# Substitutions in a minibinder against an AlpA family phage regulatory protein

The target is an AlpA family phage regulatory protein from Pseudomonadaceae.

Target sequence: MRTIHTPHQPSAAAQNFDPAITLIRMPDLEAITGLARPTVYKRLKDDPTFPRPVPLSNSKSRGSPVGFVLAEVQAWVRQRIALRGEAA

Starting binder sequence: SEREEKEDSVYNAVFEGLIEGKADDSDYNEGFRVAEEIIRTDQFDKLEAKFDALVKQIAARAAARAAQ

Modelled complex:
């Protein structure tokens, strides 16, 4: 009986969702960060390190769709977690 | 959903206007109240008019501050 190859568990990048090139929409950003939408826009105004919106179309019309880079959103969450230890 | 995309468009348009008009914190809070009113009252067809009015008000306030 031949040994059956056990597939290697693929990396997160190989699972078709590389966070560095995955764009999410505002509702997913709200769910991941836990921020209400008005608070997200306040952070966008006040904090240049908060993830910047990415245009999803070439249109310059009002309210054109935007996305956010998932890796940047995750990095912001990690930053908040790190600050928990400092706010004592 | 189509509703979520309409809401997203309203917030994006208001945010663009706040930046274009050089909104201060008070103007910023007003802008998001306008966005939420449009959404709550289903006034998506009035987005353009409310956006234009908002941008003009904020720009006038910014110009008045700069003139002091």
């Amino acid at each position: 009986m031949r040994t059956i190859h056990t597939p290697h568990q693929p990396s997160a990048a190989a699972q078709n969702f590389d966070p560095a090139i995955t764009l999410i929409r505002m509702p997913d950003l709200e769910a991941i960060t836990g921020l209400a939408r008005p608070t997200v826009y306040k952070r966008l105004k006040d904090d240049p390190t908060f993830p910047r919106p990415v245009p999803l179309s070439n249109s310059k019309s009002r309210g054109s769709p935007v996305g956010f880079v998932l890796a940047e959103v995750q990095a912001w969450v990690r930053q908040r977690i790190a600050l928990r230890g400092e706010a004592a | 959903s189509e509703r979520e995309e309409k809401e997203d468009s309203v917030y994006n348009a208001v945010f663009e206007g706040l930046i274009e008009g050089k909104a201060d914190d008070s103007d910023y809070n007003e802008g998001f109240r306008v966005a939420e009113e449009i959404i709550r009252t289903d006034q998506f067809d009035k987005l353009e008019a409310k956006f234009d009015a908002l941008v003009k008000q904020i720009a006038a306030r910014a110009a008045a501050r700069a003139a002091q």

All structures and binding changes described here are computed predictions, not laboratory measurements.

## Step 1: F15L/D25Y

With F15L/D25Y, predicted binding stays about where it was. The substitutions replace a ring with leucine in binder helix 1 and an acid with tyrosine in helix 2. Neither this variant nor the starting design can be placed reliably on the target, so there are no contacts to compare. The starting design remains the parent, the best design so far and the base for the next step.

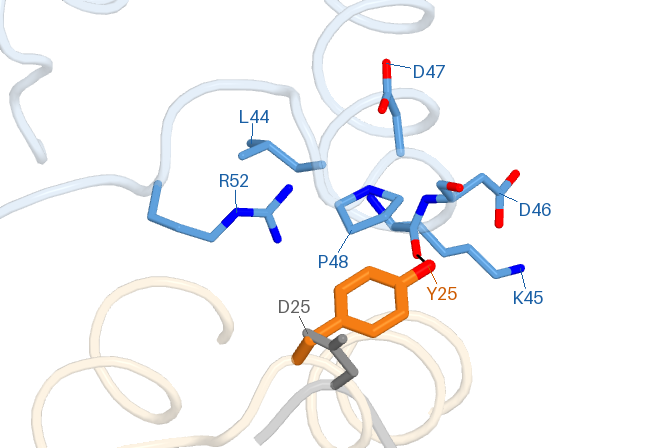
D25Y, with the old binder laid onto the new pose, showing the old side chain in gray, the new one in orange, and target L44, K45, D46, D47, P48 and R52 in blue. These views use one predicted model apiece and draw its polar contacts as dashes; a bond that most other predictions lack is treated as absent in the text.

## Step 2: Y28M

Here is what Y28M does to this binder: it raises predicted affinity greatly. The complex now has a well-defined arrangement, in which M28 in binder helix 2 lies against target Y41, K42 and K45. A flexible, nonpolar methionine may fit between the target ring and the hydrocarbon stems of the lysines more easily than a rigid tyrosine. Y28M is carried forward.

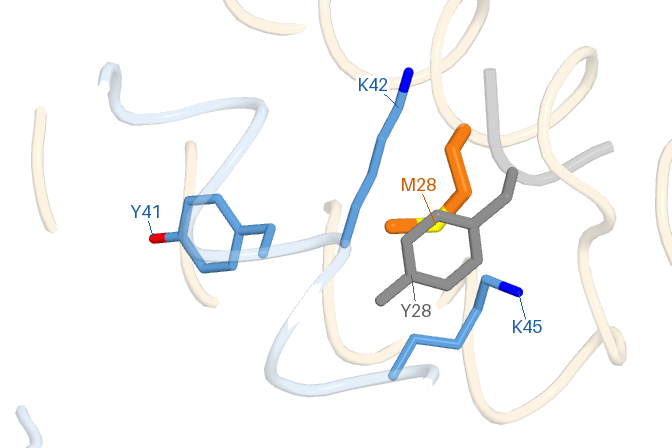
Y28M beside target Y41, K42 and K45.

## Step 3: N12Q

N12Q neither helps nor hurts modelled binding appreciably. In binder helix 1, N12 touches target G63 and hydrogen bonds to target Y41 and the S64 backbone. The longer glutamine gives up those bonds, keeps target G63 and reaches V66, while binder D8 gains a salt bridge to target R37. The gains and losses may cancel, and the parent stays.

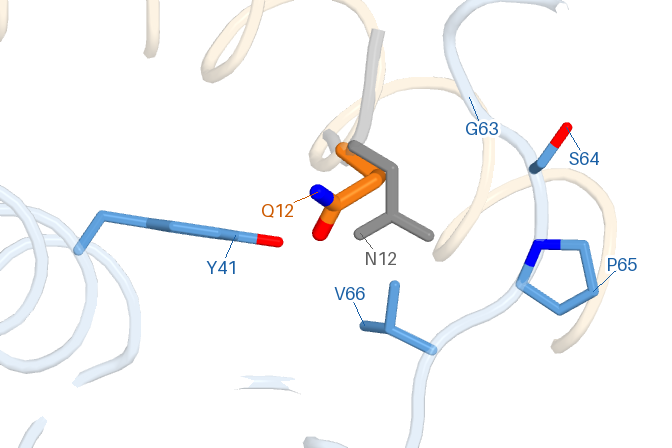
N12Q with target Y41, G63, S64, P65 and V66.

## Step 4: I19Q/D52Y

The I19Q/D52Y pair sharply reduces predicted affinity. In binder helix 1, I19 rests against target K45, which glutamine only grazes. In helix 3, D52 forms a salt bridge with target R62, whereas tyrosine finds no lasting partner. Either loss could matter, and this step alone cannot separate them. Neither substitution is kept.

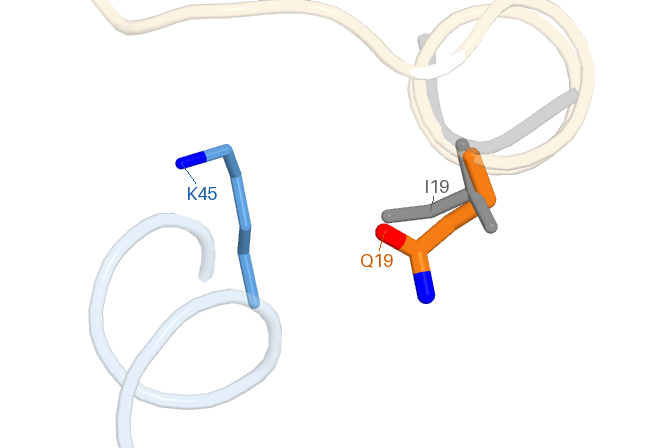
I19Q next to target K45.

## Step 5: M28F/F51I

When it comes to M28F/F51I, computed binding gets worse. Binder F28 meets the same target Y41, K42 and K45 as methionine, and I51 in helix 3 touches target R62 as phenylalanine does. Salt bridges even appear from binder D8 to target R37 and from binder E20 to target R62, so the contacts do not explain the decline. A poor fit for rings at position 28 would agree with step 2, but M28F is not tested alone. The parent is unchanged.

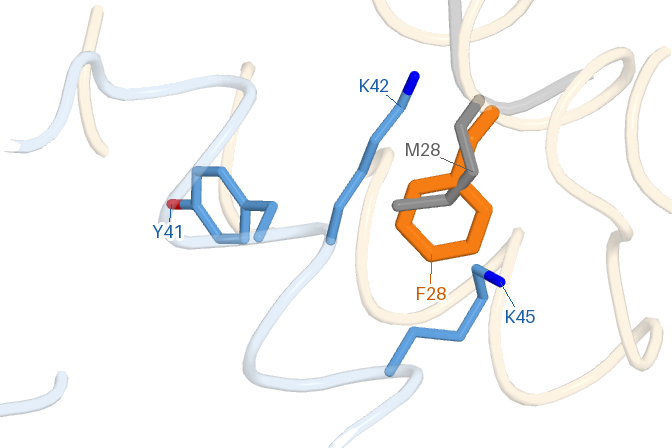
M28F among target Y41, K42 and K45.

## Step 6: F51V

What F51V does is raise predicted affinity. Valine keeps the contact between binder helix 3 and target R62, which now also touches binder E16 and forms a salt bridge with E20 instead of E48. Binder D25 pairs with target K42 and is no longer near the like charge of target D46, while binder N12 loses its bond to the target S64 backbone. The smaller side chain may let the helix 1 acids settle around the arginine. F51V joins Y28M in the parent.

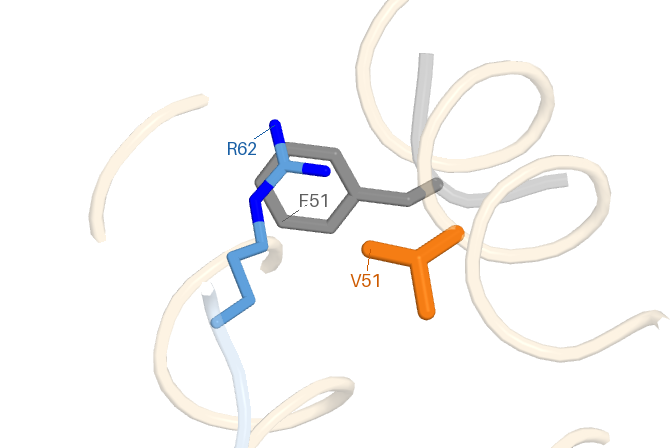
F51V beside target R62.

## Step 7: M28D

On evaluation, M28D hurts predicted binding. Aspartate forms salt bridges with target K42 and K45 but lacks methionine's contact with Y41. Binder F15 and the A23 backbone gain contacts with target K45, while binder N29 loses its hydrogen bond to target K42 and binder D25 again approaches target D46. Nonpolar cover for the target ring seems to be worth more here than the added charge pairs. The parent keeps M28.

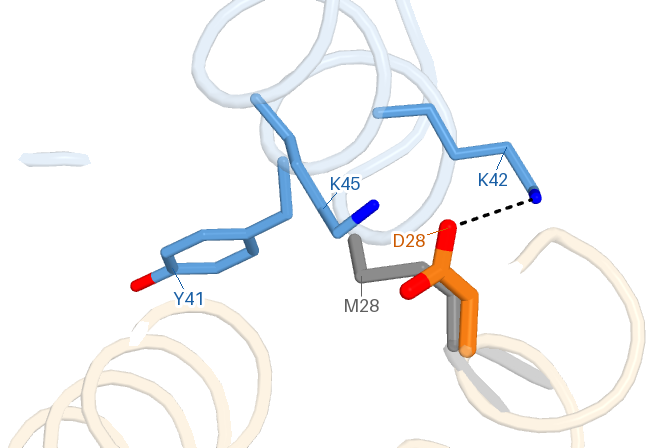
M28D with target Y41, K42 and K45.

## Step 8: E16G

The E16G substitution is roughly neutral for predicted affinity. E16 in binder helix 1 lies along target R62 and hydrogen bonds to the G63 backbone, and glycine does neither. New hydrogen bonds may compensate, joining binder N12 to the target S64 backbone and the binder A13 backbone to that of target R62. E16G is not adopted.

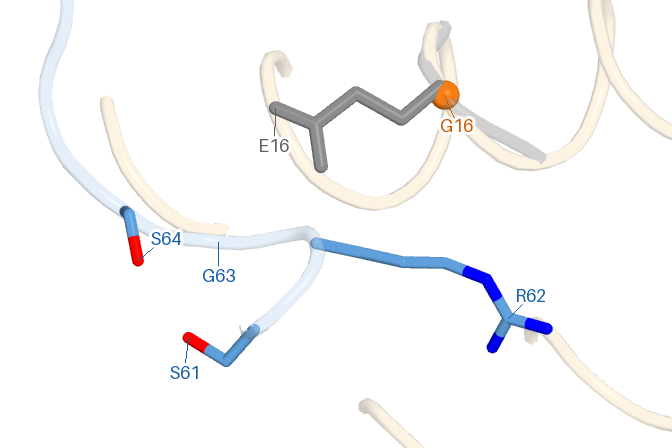
E16G alongside target S61, R62, G63 and S64.

## Step 9: I19E

As for I19E, expected binding remains much the same. Isoleucine's contact with target K45 disappears, and glutamate forms no persistent pair with the lysine despite its opposite charge. Binder N12 regains its bond to the target S64 backbone. The contact at binder position 19 appears dispensable, but the parent stands.

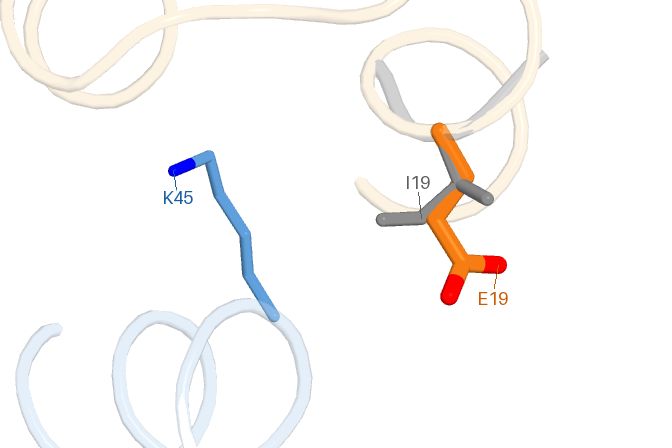
I19E near target K45.

## Step 10: N12S/F15T

Here is the effect of N12S/F15T: it lowers predicted affinity severely. In the parent's helix 1, N12 hydrogen bonds to target Y41 and touches G63, while binder F15 sits against target Y41 and L44. With short polar residues at both positions, the binder no longer has a dependable placement. Lost contact around target Y41 is a plausible cause, though the two effects are not separated here. Both substitutions are dropped.

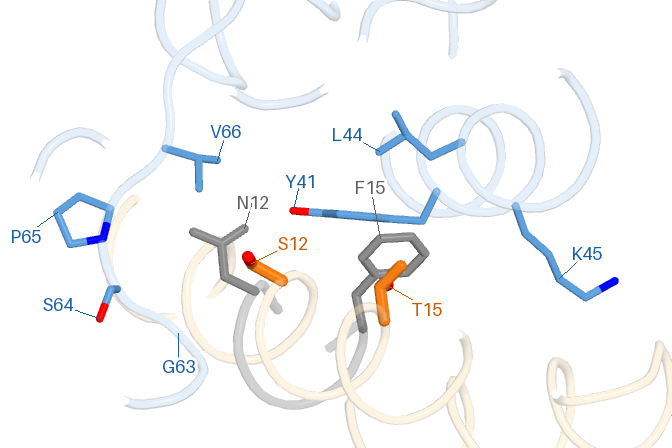
N12S/F15T with target Y41, L44, K45 and G63 through V66.

## Step 11: I19Q

Evaluated alone, I19Q makes little difference to modelled binding. The contact with target K45 becomes marginal, and binder N12 picks up the bond to the target S64 backbone. This agrees with I19E and suggests that D52Y accounts for the large loss in step 4, although the parent there lacks F51V. I19 is retained.

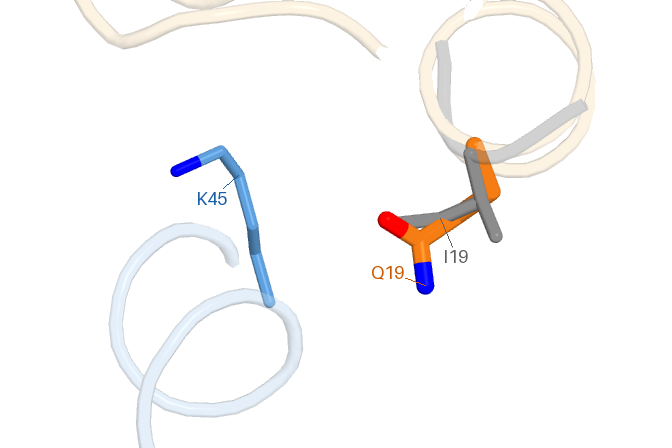
I19Q beside target K45.

## Step 12: F32V

The F32V substitution reduces predicted affinity. F32 in binder helix 2 spans target P38, Y41 and K42, whereas valine reaches only P38. The hydrogen bond from binder N12 shifts from target Y41 to the S64 backbone, and binder D25 leaves target K42 for the vicinity of the acidic D46. The large ring probably both covers the target helix and holds neighbouring contacts in place. F32 stays.

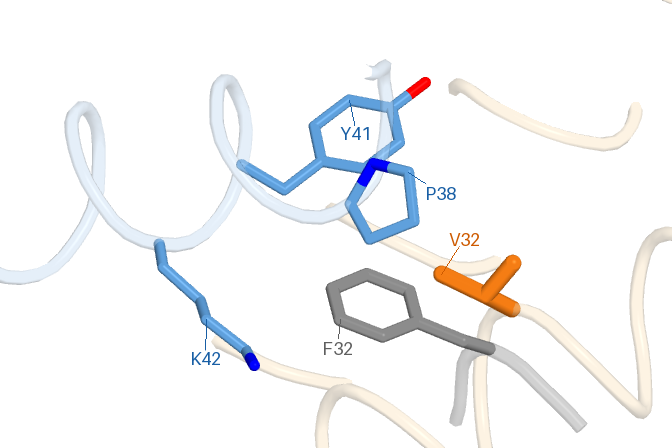
F32V with target P38, Y41 and K42.

## Step 13: F15V

When it comes to F15V, computed binding gets far worse. Valine still touches target Y41 but loses L44, and binder I19 loses target K45. Binder N12 and D25 shift just as they do with F32V. Since valine is also nonpolar, the size and shape of the ring seem to matter, and its removal could explain much of step 10. The parent keeps F15.

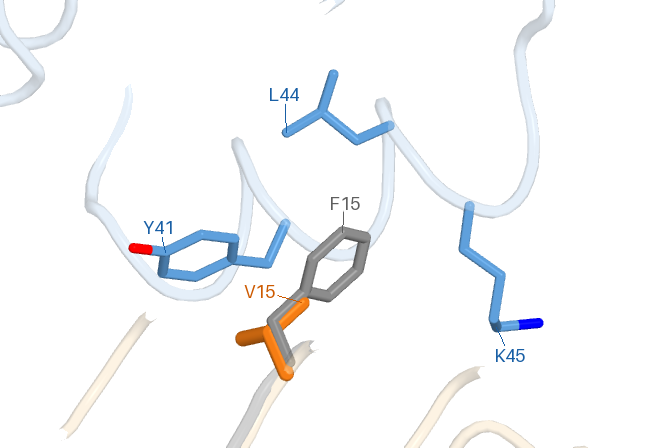
F15V with target Y41, L44 and K45.

## Step 14: E5H/A13L

What E5H/A13L does is lower expected affinity. In binder helix 1, histidine reduces the E5 salt bridge with target R25 to a glancing contact. Leucine touches target G63 as well as alanine's partner R62, but that arginine loses binder E20 and V51. Binder N12 also trades target Y41 for the S64 backbone. Crowding at the target loop, the lost charge pairing, or both may be responsible. Neither substitution is carried forward.

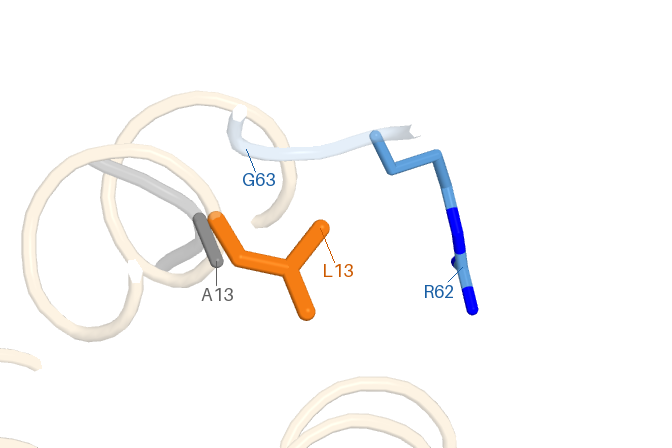
A13L beside target R62 and G63.

## Step 15: Y11F/D25Y

Y11F/D25Y neither helps nor hurts predicted binding to any clear degree. In binder helix 1, phenylalanine keeps tyrosine's contacts with target R37 and Y41, suggesting that the hydroxyl adds little. In helix 2, Y25 replaces the salt bridge to target K42 with contacts to K42 and D46, including a hydrogen bond to the latter. Binder F32 loses target K42, and binder N12 switches from target Y41 to the S64 backbone. These exchanges may balance, and the parent stays.

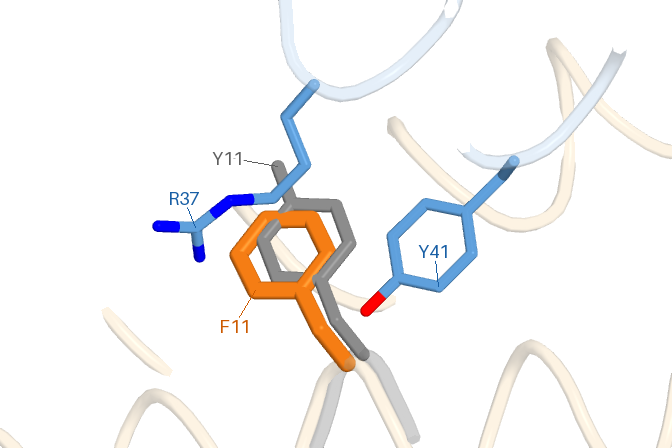
Y11F with target R37 and Y41.

## Step 16: Y11W/N12Q

The Y11W/N12Q pair enhances predicted affinity. The larger ring of binder W11 keeps target R37 and Y41 and adds P38. Binder Q12 retains the hydrogen bond to target Y41 and the contact with G63, and extends to V66. Binder D8 loses a salt bridge to target R25. Broader coverage of the target helix and loop may explain the gain. N12Q alone is neutral on an earlier parent, but Y11W is never tested alone, so the credit belongs to the pair. Both enter the parent.

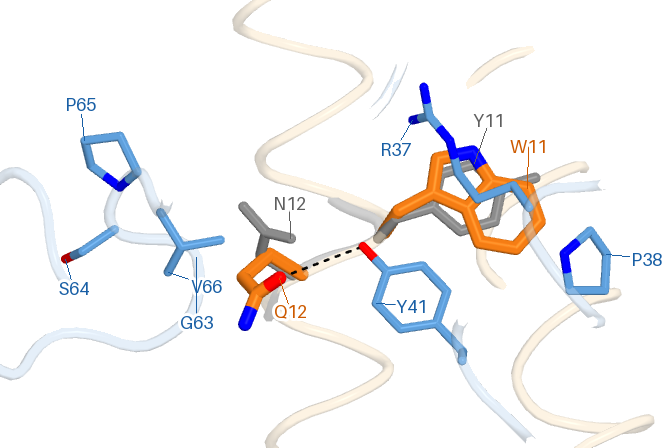
Y11W/N12Q with target R37, P38, Y41 and G63 through V66.

## Step 17: N29D

With N29D, modelled binding stays about level. In binder helix 2, a hydrogen bond to target K42 becomes a salt bridge, while binder D25 comes near the like charge of target D46. That repulsion may offset the gain, or a lysine already paired with binder D25 may benefit little from another acid. N29D is not kept.

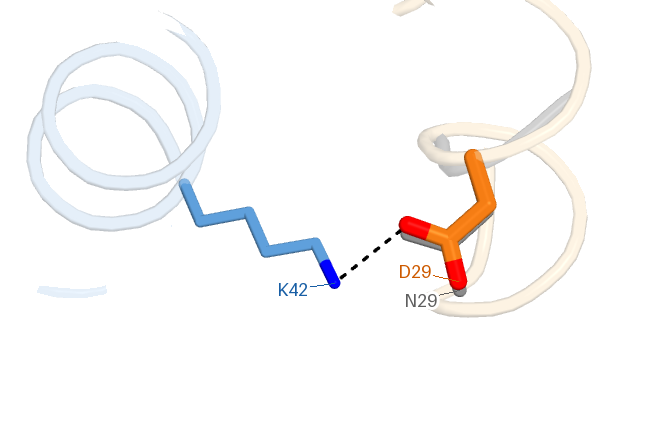
N29D next to target K42.

## The resulting design: Y11W/N12Q/Y28M/F51V

The best design overall is the parent from step 16. Its predicted binding is far better than that of the starting design, and its interface is modelled with confidence.

Final binder sequence: SEREEKEDSVWQAVFEGLIEGKADDSDMNEGFRVAEEIIRTDQFDKLEAKVDALVKQIAARAAARAAQ

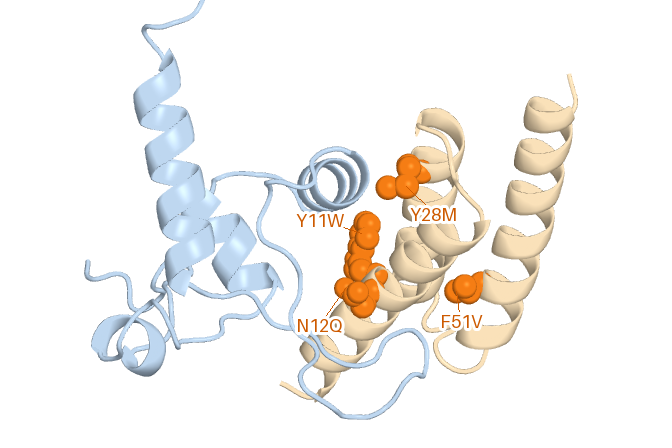
The whole final complex, with the target in pale blue, the binder in pale orange and the Y11W/N12Q/Y28M/F51V side chains as orange spheres.

## What this target wants from a binder

The predictions favor large nonpolar side chains around target Y41. Binder F15 also covers target L44, binder F32 spans target P38 and K42, and the flexible binder M28 lies along target K42 and K45. Tryptophan at binder position 11 and glutamine at 12 are favored together, extending the patch from target R37 to G63 and V66.

Around this core, the favored design sets acids against the target's basic residues: binder D8 at target R37, binder D25 at target K42, and binder E20 and D52 at target R62. Near that arginine, valine is preferred to phenylalanine at binder position 51, and indirect evidence supports keeping D52. Binder positions 16, 19 and 29 tolerate the substitutions tried.

The predictions argue against shrinking binder F15 or F32 to valine and against tyrosine or aspartate at position 28. They also disfavor M28F/F51I and E5H/A13L as pairs. Extra salt bridges do not reliably improve predicted binding, so the nonpolar cover of target Y41 and its neighbours should take priority.